Client: Which surface does my nanobody cover on this putative transcriptional regulator from Eggerthellaceae?
Target: MENTSLKSQVGSNIARLRTAAGIPQGSFALMVGVSRQYLIDIESGRANPTVDVLERIAGGLDIPIRALFEDF
Starting nanobody: QVQLVESGGGLVQPGGRLRLSCAASGFESPVNNMQWYRQSPGTERELVAAIFSRFGIIDYGDSVKGRFTISRDNAKTTVYLEMNSLKPEDTATYYCSAIKRAVRYWGRGTQVTVSS

This is the structural model for those sequences.
Amino acid sequence: MENTSLKSQVGSNIARLRTAAGIPQGSFALMVGVSRQYLIDIESGRANPTVDVLERIAGGLDIPIRALFEDF
Amino acid sequence: QVQLVESGGGLVQPGGRLRLSCAASGFESPVNNMQWYRQSPGTERELVAAIFSRFGIIDYGDSVKGRFTISRDNAKTTVYLEMNSLKPEDTATYYCSAIKRAVRYWGRGTQVTVSS
């Protein structure tokens, strides 16, 4: 069993989905209305984003929010 | 078939203005997350402006803040870039971009040249 928090797992999924779409972090932060540093912290699992922030992130990728919580 | 088609580029003097359009067609539903990028030869594409209609989010690259305005029509099929106070440094190919179902789409680009 890997010792990874939910925040780290969700952050890793965000990074994976964003990178697969070919979107740099700085650009994506602008698209979804967060600072670049906050997006870095979210993707690394250091931040605890609100549901509202996760909704903007999922919407920015045009996917359902549940997709951020899948495929751990 | 999905298309993004830019128009409105051209040659303009410093201090001039231009309005770019990007028509989106072939998408099964309106696109909420659209952007303008630009690229000069030998450089990476630079995000110029983004509009995320669903959440009312609009943002700009630092070099164009206060001079450029992104907007879109009510049908969400066309995105515009109003470019004012143009500088030679704004010379680039301008690309429209859209994100749908975790896939990024690009237009073919339109050339903007700012020269005296």

Consultant: Two helical stretches and their adjoining loops, roughly target Ile23 to Gly33 and Glu55 to Asp62, numbering each chain sequentially. All structures and binding effects here are computed, not measured, and may be mistaken.

Client: Binder Arg101, in CDR3, makes a backbone hydrogen bond to target Asp62. Briefly: Arg101His and binding?

Consultant: No predicted effect. Histidine keeps that bond and adds one between the backbones, so the side chain probably matters little. The starting design remains the current lead.

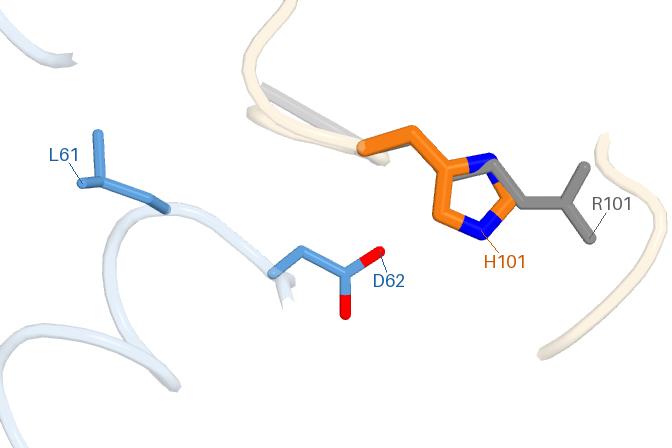
Arg101His near target Leu61 and Asp62, with old side chains gray, new ones orange and target residues blue. The close-ups each come from a single predicted structure, whose polar contacts are dashed; only those that persist from model to model count as bonds in the text.

Client: Binder Asn33 hydrogen-bonds to target Gly60's backbone, and binder Asp59 rests against target Leu30. What does Asn33Tyr + Asp59Phe do to binding?

Consultant: Decline, predicted to be steep. No reliable pose emerges. Two aromatic rings may crowd the interface, but neither can be blamed individually.

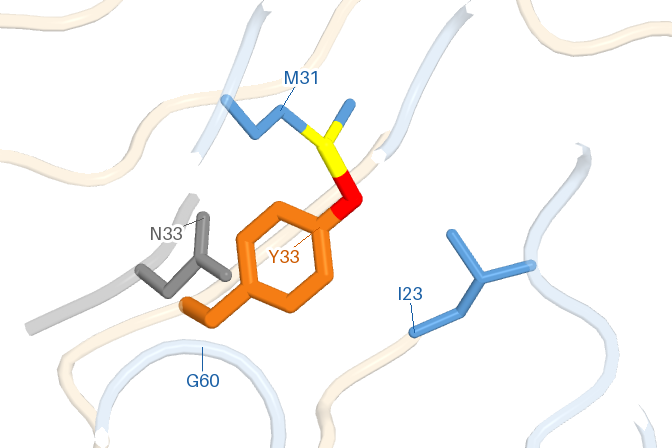
Asn33Tyr with target Ile23, Met31 and Gly60.

Client: Binder Gln35 meets target Met31, while binder Phe52 covers target Val32, Arg56, Gly59 and Gly60. Does Gln35Tyr + Phe52Tyr bind more or less avidly?

Consultant: Far less avidly, by prediction, with no trustworthy placement. Both side chains grow, and either might fit poorly.

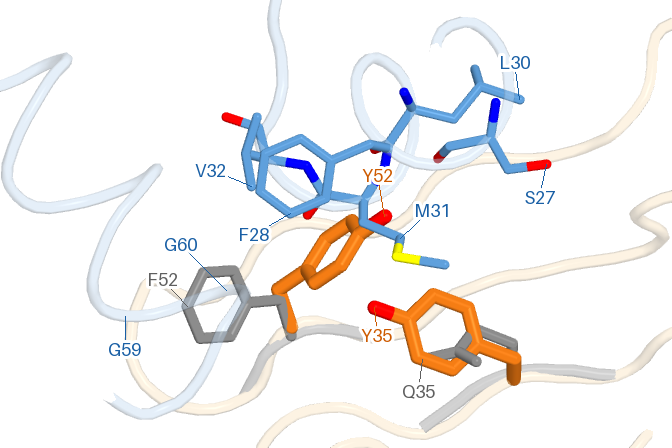
Gln35Tyr + Phe52Tyr laid onto the earlier pose, near target Met31, Val32, Gly59 and Gly60.

Client: Binder Arg104 hydrogen-bonds to target Gly22's backbone and leans on target Ile23. Does binding survive Arg104Phe intact?

Consultant: No, it is predicted to weaken. The ring reaches Ile23, but the hydrogen bond goes, and binder Phe52 loses target Val32. A rigid ring may suit this edge poorly.

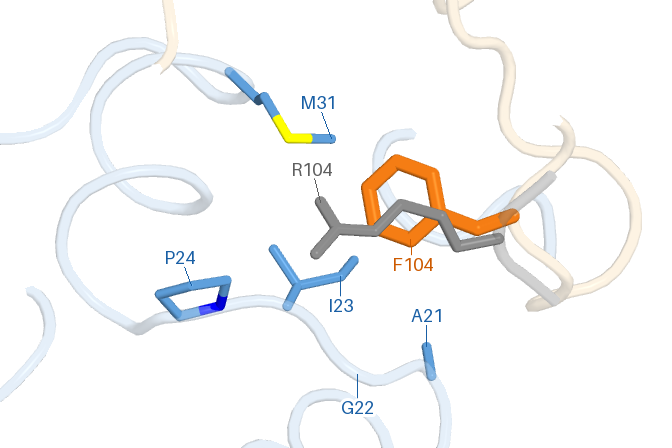
Arg104Phe beside target Gly22 and Ile23.

Client: Binder Ile99 nestles among target Ile23, Met31 and Leu61. What's the verdict on Ile99Leu + Arg104Gln, which also replaces that arginine?

Consultant: Neutral, with predicted binding about unchanged. Leucine keeps Ile23 and Met31 but loses Leu61, and glutamine only grazes target residues 21 to 23. The arginine's hydrogen bond seems dispensable.

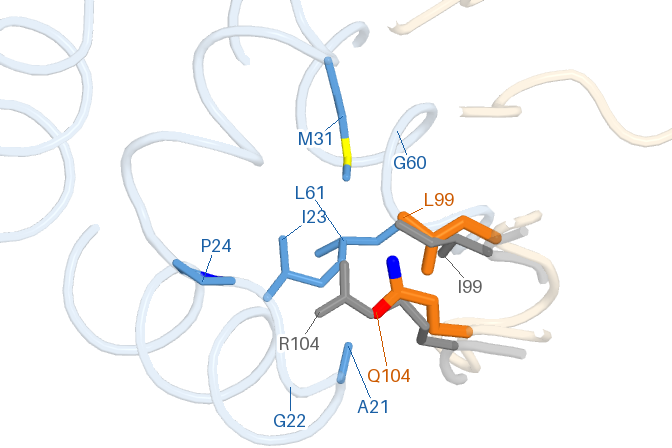
Ile99Leu + Arg104Gln with target Gly22, Ile23, Met31 and Leu61.

Client: Binder Phe55, in CDR2, lies against target Glu55 and Arg56. Is Phe55Ile worth pursuing?

Consultant: No, it is predicted to bind far worse, with no dependable pose. A flat ring may cover those long side chains in a way that branched isoleucine cannot.

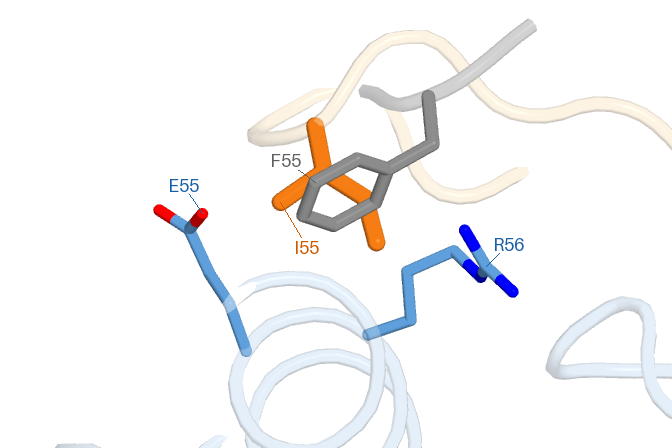
Phe55Ile beside target Glu55 and Arg56.

Client: Back to binder Arg104, against target Gly22 and Ile23. Briefly: Arg104Lys?

Consultant: No real effect on modelled binding. Lysine keeps the charge but merely brushes target Ala21, Ile23 and Met31, again suggesting the hydrogen bond adds little.

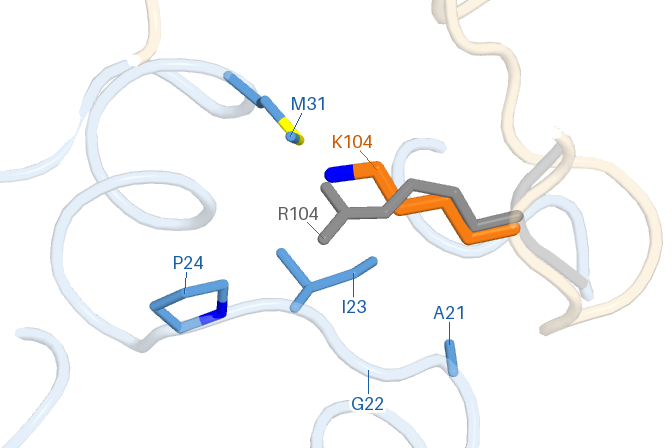
Arg104Lys near target Ala21, Ile23 and Met31.

Client: A verdict on Gln35Val, where the binder's glutamine contacts target Met31?

Consultant: Decline, and a large predicted one. Valine hardly reaches Met31. Binder Leu47 loses target Leu30 and binder Ile57 loses target Gly33, although binder Asn33 gains a hydrogen bond to target Gly59's backbone. Glutamine's reach probably helps seat the interface.

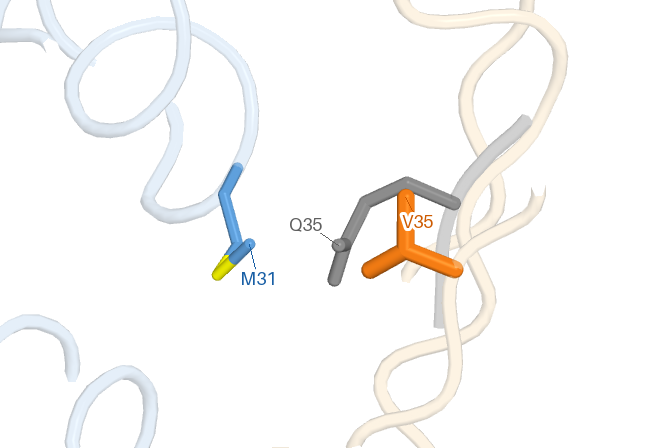
Gln35Val beside target Met31.

Client: Does Arg104Met, at the binder's contact with target Gly22 and Ile23, bind more or less avidly?

Consultant: More avidly, the prediction says, making it the current lead. Methionine lies against Ile23 without the hydrogen bond, and binder Phe52 loses target Val32. Phenylalanine gives the same contacts, so they don't explain the difference. Perhaps a flexible, nonpolar chain fits Ile23 more comfortably.

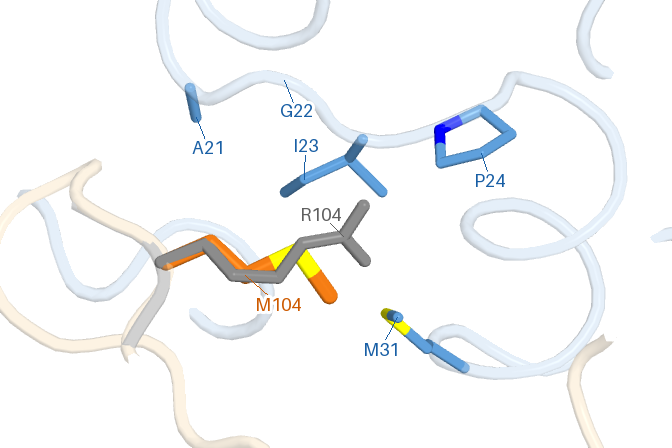
Arg104Met near target Gly22 and Ile23.

Client: Binder Asn33 still bonds to target Gly60's backbone. Does binding survive Asn33Gly intact?

Consultant: No, modelled binding weakens. Glycine makes no lasting target contact. Losing the amide's hydrogen bond is the likely cost, and CDR1 may also loosen.

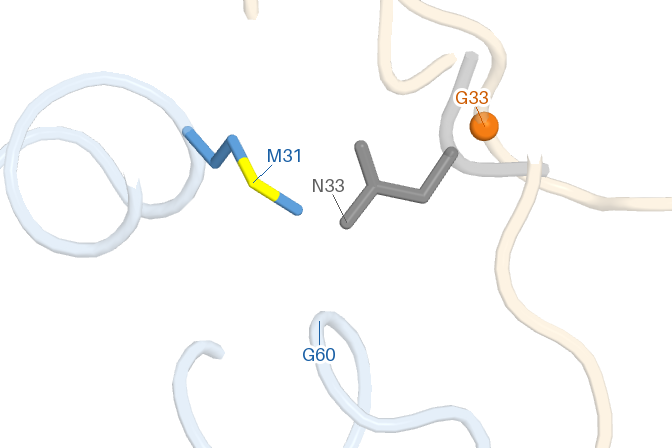
Asn33Gly near target Met31 and Gly60.

Client: What's the verdict on Ile99Phe, where the binder meets target Ile23, Met31 and Leu61?

Consultant: Unfavourable, with much weaker predicted binding and no convincing pose. This nonpolar hollow apparently accommodates isoleucine or leucine but lacks room for a ring.

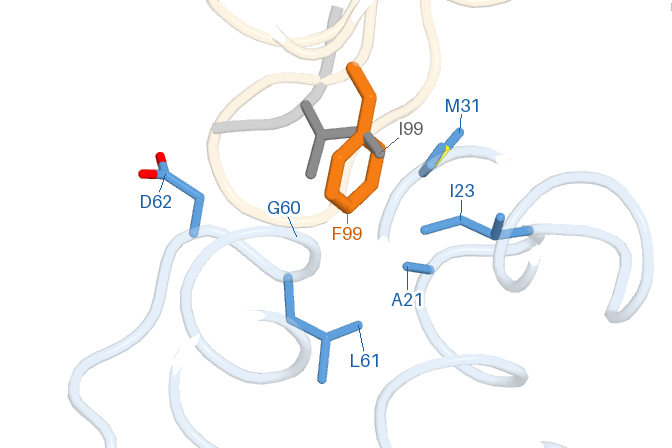
Ile99Phe among target Ile23, Met31 and Leu61.

Client: In the current lead, binder Phe52 covers target Gly59 and Gly60. Is Phe52Tyr alone worth pursuing?

Consultant: Not for binding, which is predicted to stay level. Tyrosine adds target Met31 and Val32, and binder Asn33 bonds to target Gly59's backbone. However, binder Arg54 loses its salt bridge to target Glu55, and binder Phe55 loses target Glu55 and Arg56. These changes may cancel. That points to Gln35Tyr as the earlier pair's problem, though the background differs.

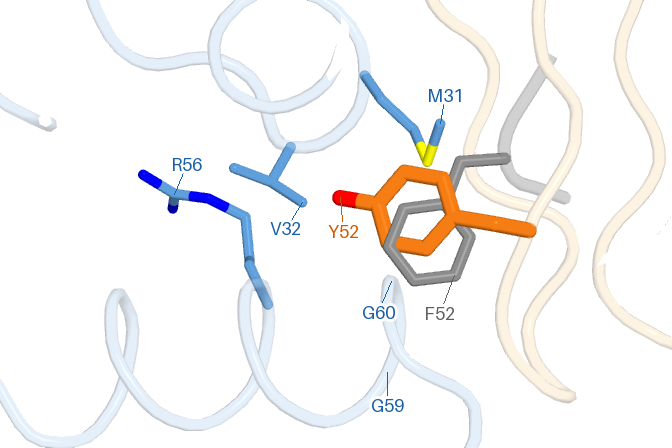
Phe52Tyr with target Met31, Val32, Gly59 and Gly60.

Client: Binder Gly56 has no stable target contact, and binder Arg101 has its backbone bond to target Asp62. Briefly: Gly56Asp + Arg101Ser?

Consultant: It improves predicted binding and becomes the current lead. Serine keeps the backbone bond, aspartate finds no regular partner, and binder Phe52 regains target Val32. Neither new side chain explains the gain through contacts, and the credit can't be divided from this variant.

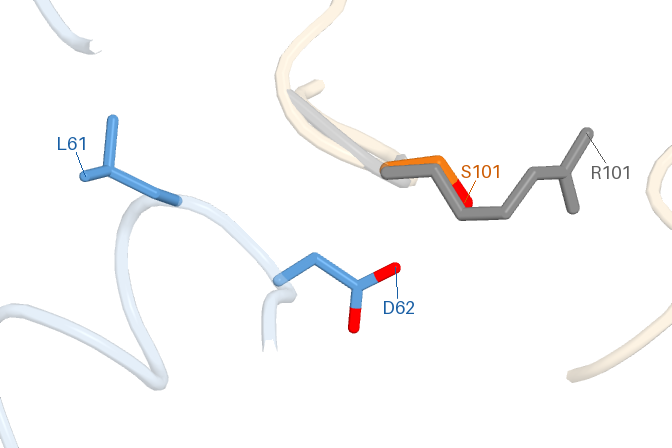
Arg101Ser beside target Leu61 and Asp62.

Client: Binder Phe52 now sits over target Val32, Gly59 and Gly60. A verdict on Phe52Leu?

Consultant: Improvement, as predicted, giving a new current lead. Leucine holds all three contacts, while binder Ile57 trades target Gly33 for target Arg56. Glycines leave the helix backbone exposed, and a smaller nonpolar side chain may settle against it more snugly.

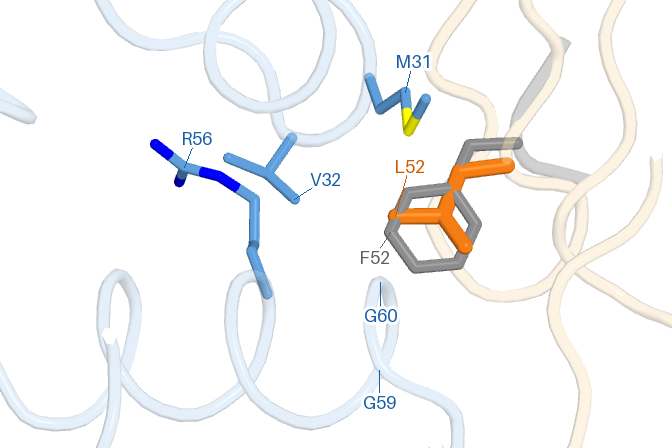
Phe52Leu near target Val32, Gly59 and Gly60.

Client: Binder Ser101 now makes two backbone hydrogen bonds with target Asp62. Does the reversion Ser101Arg bind more or less avidly?

Consultant: About equally avidly in the model, so serine stays. Both bonds persist, as expected of backbone contacts. This suggests Gly56Asp drove the earlier gain, perhaps through CDR2's shape or charge.

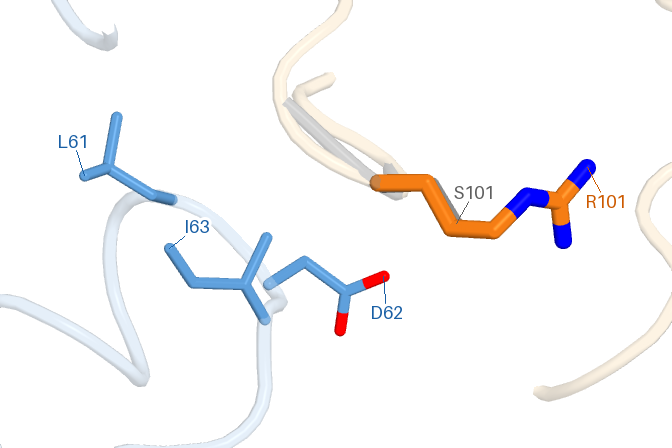
Ser101Arg with target Leu61, Asp62 and Ile63.

Client: Does binding survive Leu52Asn intact, given the binder leucine's contacts with target Val32, Gly59 and Gly60?

Consultant: No, it is expected to weaken. Asparagine loses Val32 and only skims the glycines, though binder Phe55 picks up target Gly59. It is close to leucine in size, so polarity is the likely problem.

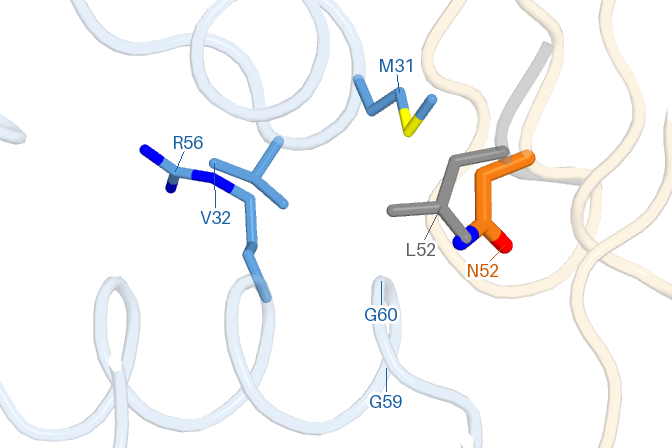
Leu52Asn near target Val32, Gly59 and Gly60.

Client: Binder Arg54 by now only brushes target Glu55 and Gly59. What's the verdict on Arg54Thr?

Consultant: Neutral, with predicted binding about the same. Threonine has no persistent target contact, but with the original salt bridge already gone there is probably little to lose. Arginine stays.

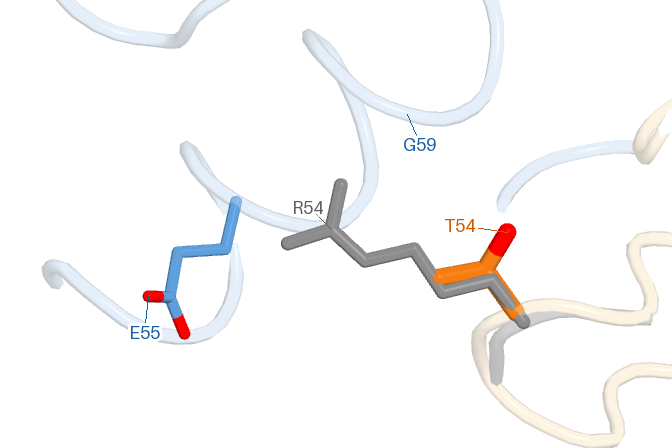
Arg54Thr near target Glu55 and Gly59.

Client: Which design comes out best overall?

Consultant: The one carrying Phe52Leu + Gly56Asp + Arg101Ser + Arg104Met. It is predicted to bind far better than the starting nanobody, with a confidently modelled interface.
Final sequence: QVQLVESGGGLVQPGGRLRLSCAASGFESPVNNMQWYRQSPGTERELVAAILSRFDIIDYGDSVKGRFTISRDNAKTTVYLEMNSLKPEDTATYYCSAIKSAVMYWGRGTQVTVSS

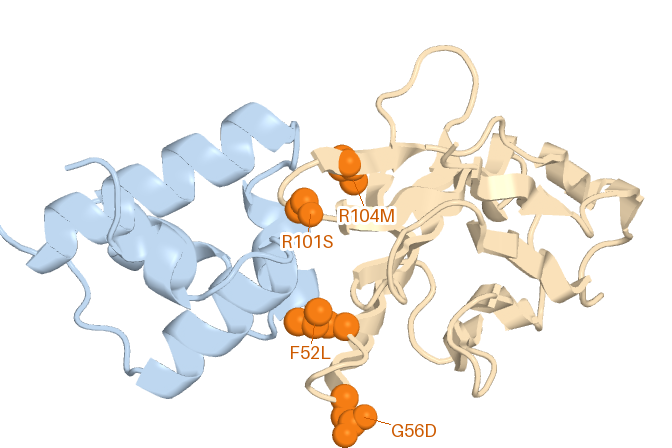
The final complex, with the target pale blue, the binder pale orange and side chains that differ from the start as orange spheres.

Client: So what does this target want from a binder?

Consultant: The predictions favour closely fitted nonpolar side chains: binder Leu52 over target Val32, Gly59 and Gly60, binder Ile99 among target Ile23, Met31 and Leu61, and flexible binder Met104 against target Ile23. They also favour the ring of binder Phe55 across target Glu55 and Arg56, binder Gln35 reaching target Met31, and binder Asn33 bonding to target Gly60's backbone.

CDR3 holds target Leu61 and Asp62 through backbone hydrogen bonds, alongside a salt bridge from binder Lys100 that no variant tests. Binder positions 54 and 101 appear tolerant, and binder Asp56 seems to help indirectly. On the binder, the predictions argue against phenylalanine at 99 or 104, asparagine at 52, and trimming the side chains at 33, 35 or 55. Both variants that introduce two aromatic residues at once are also strongly disfavoured.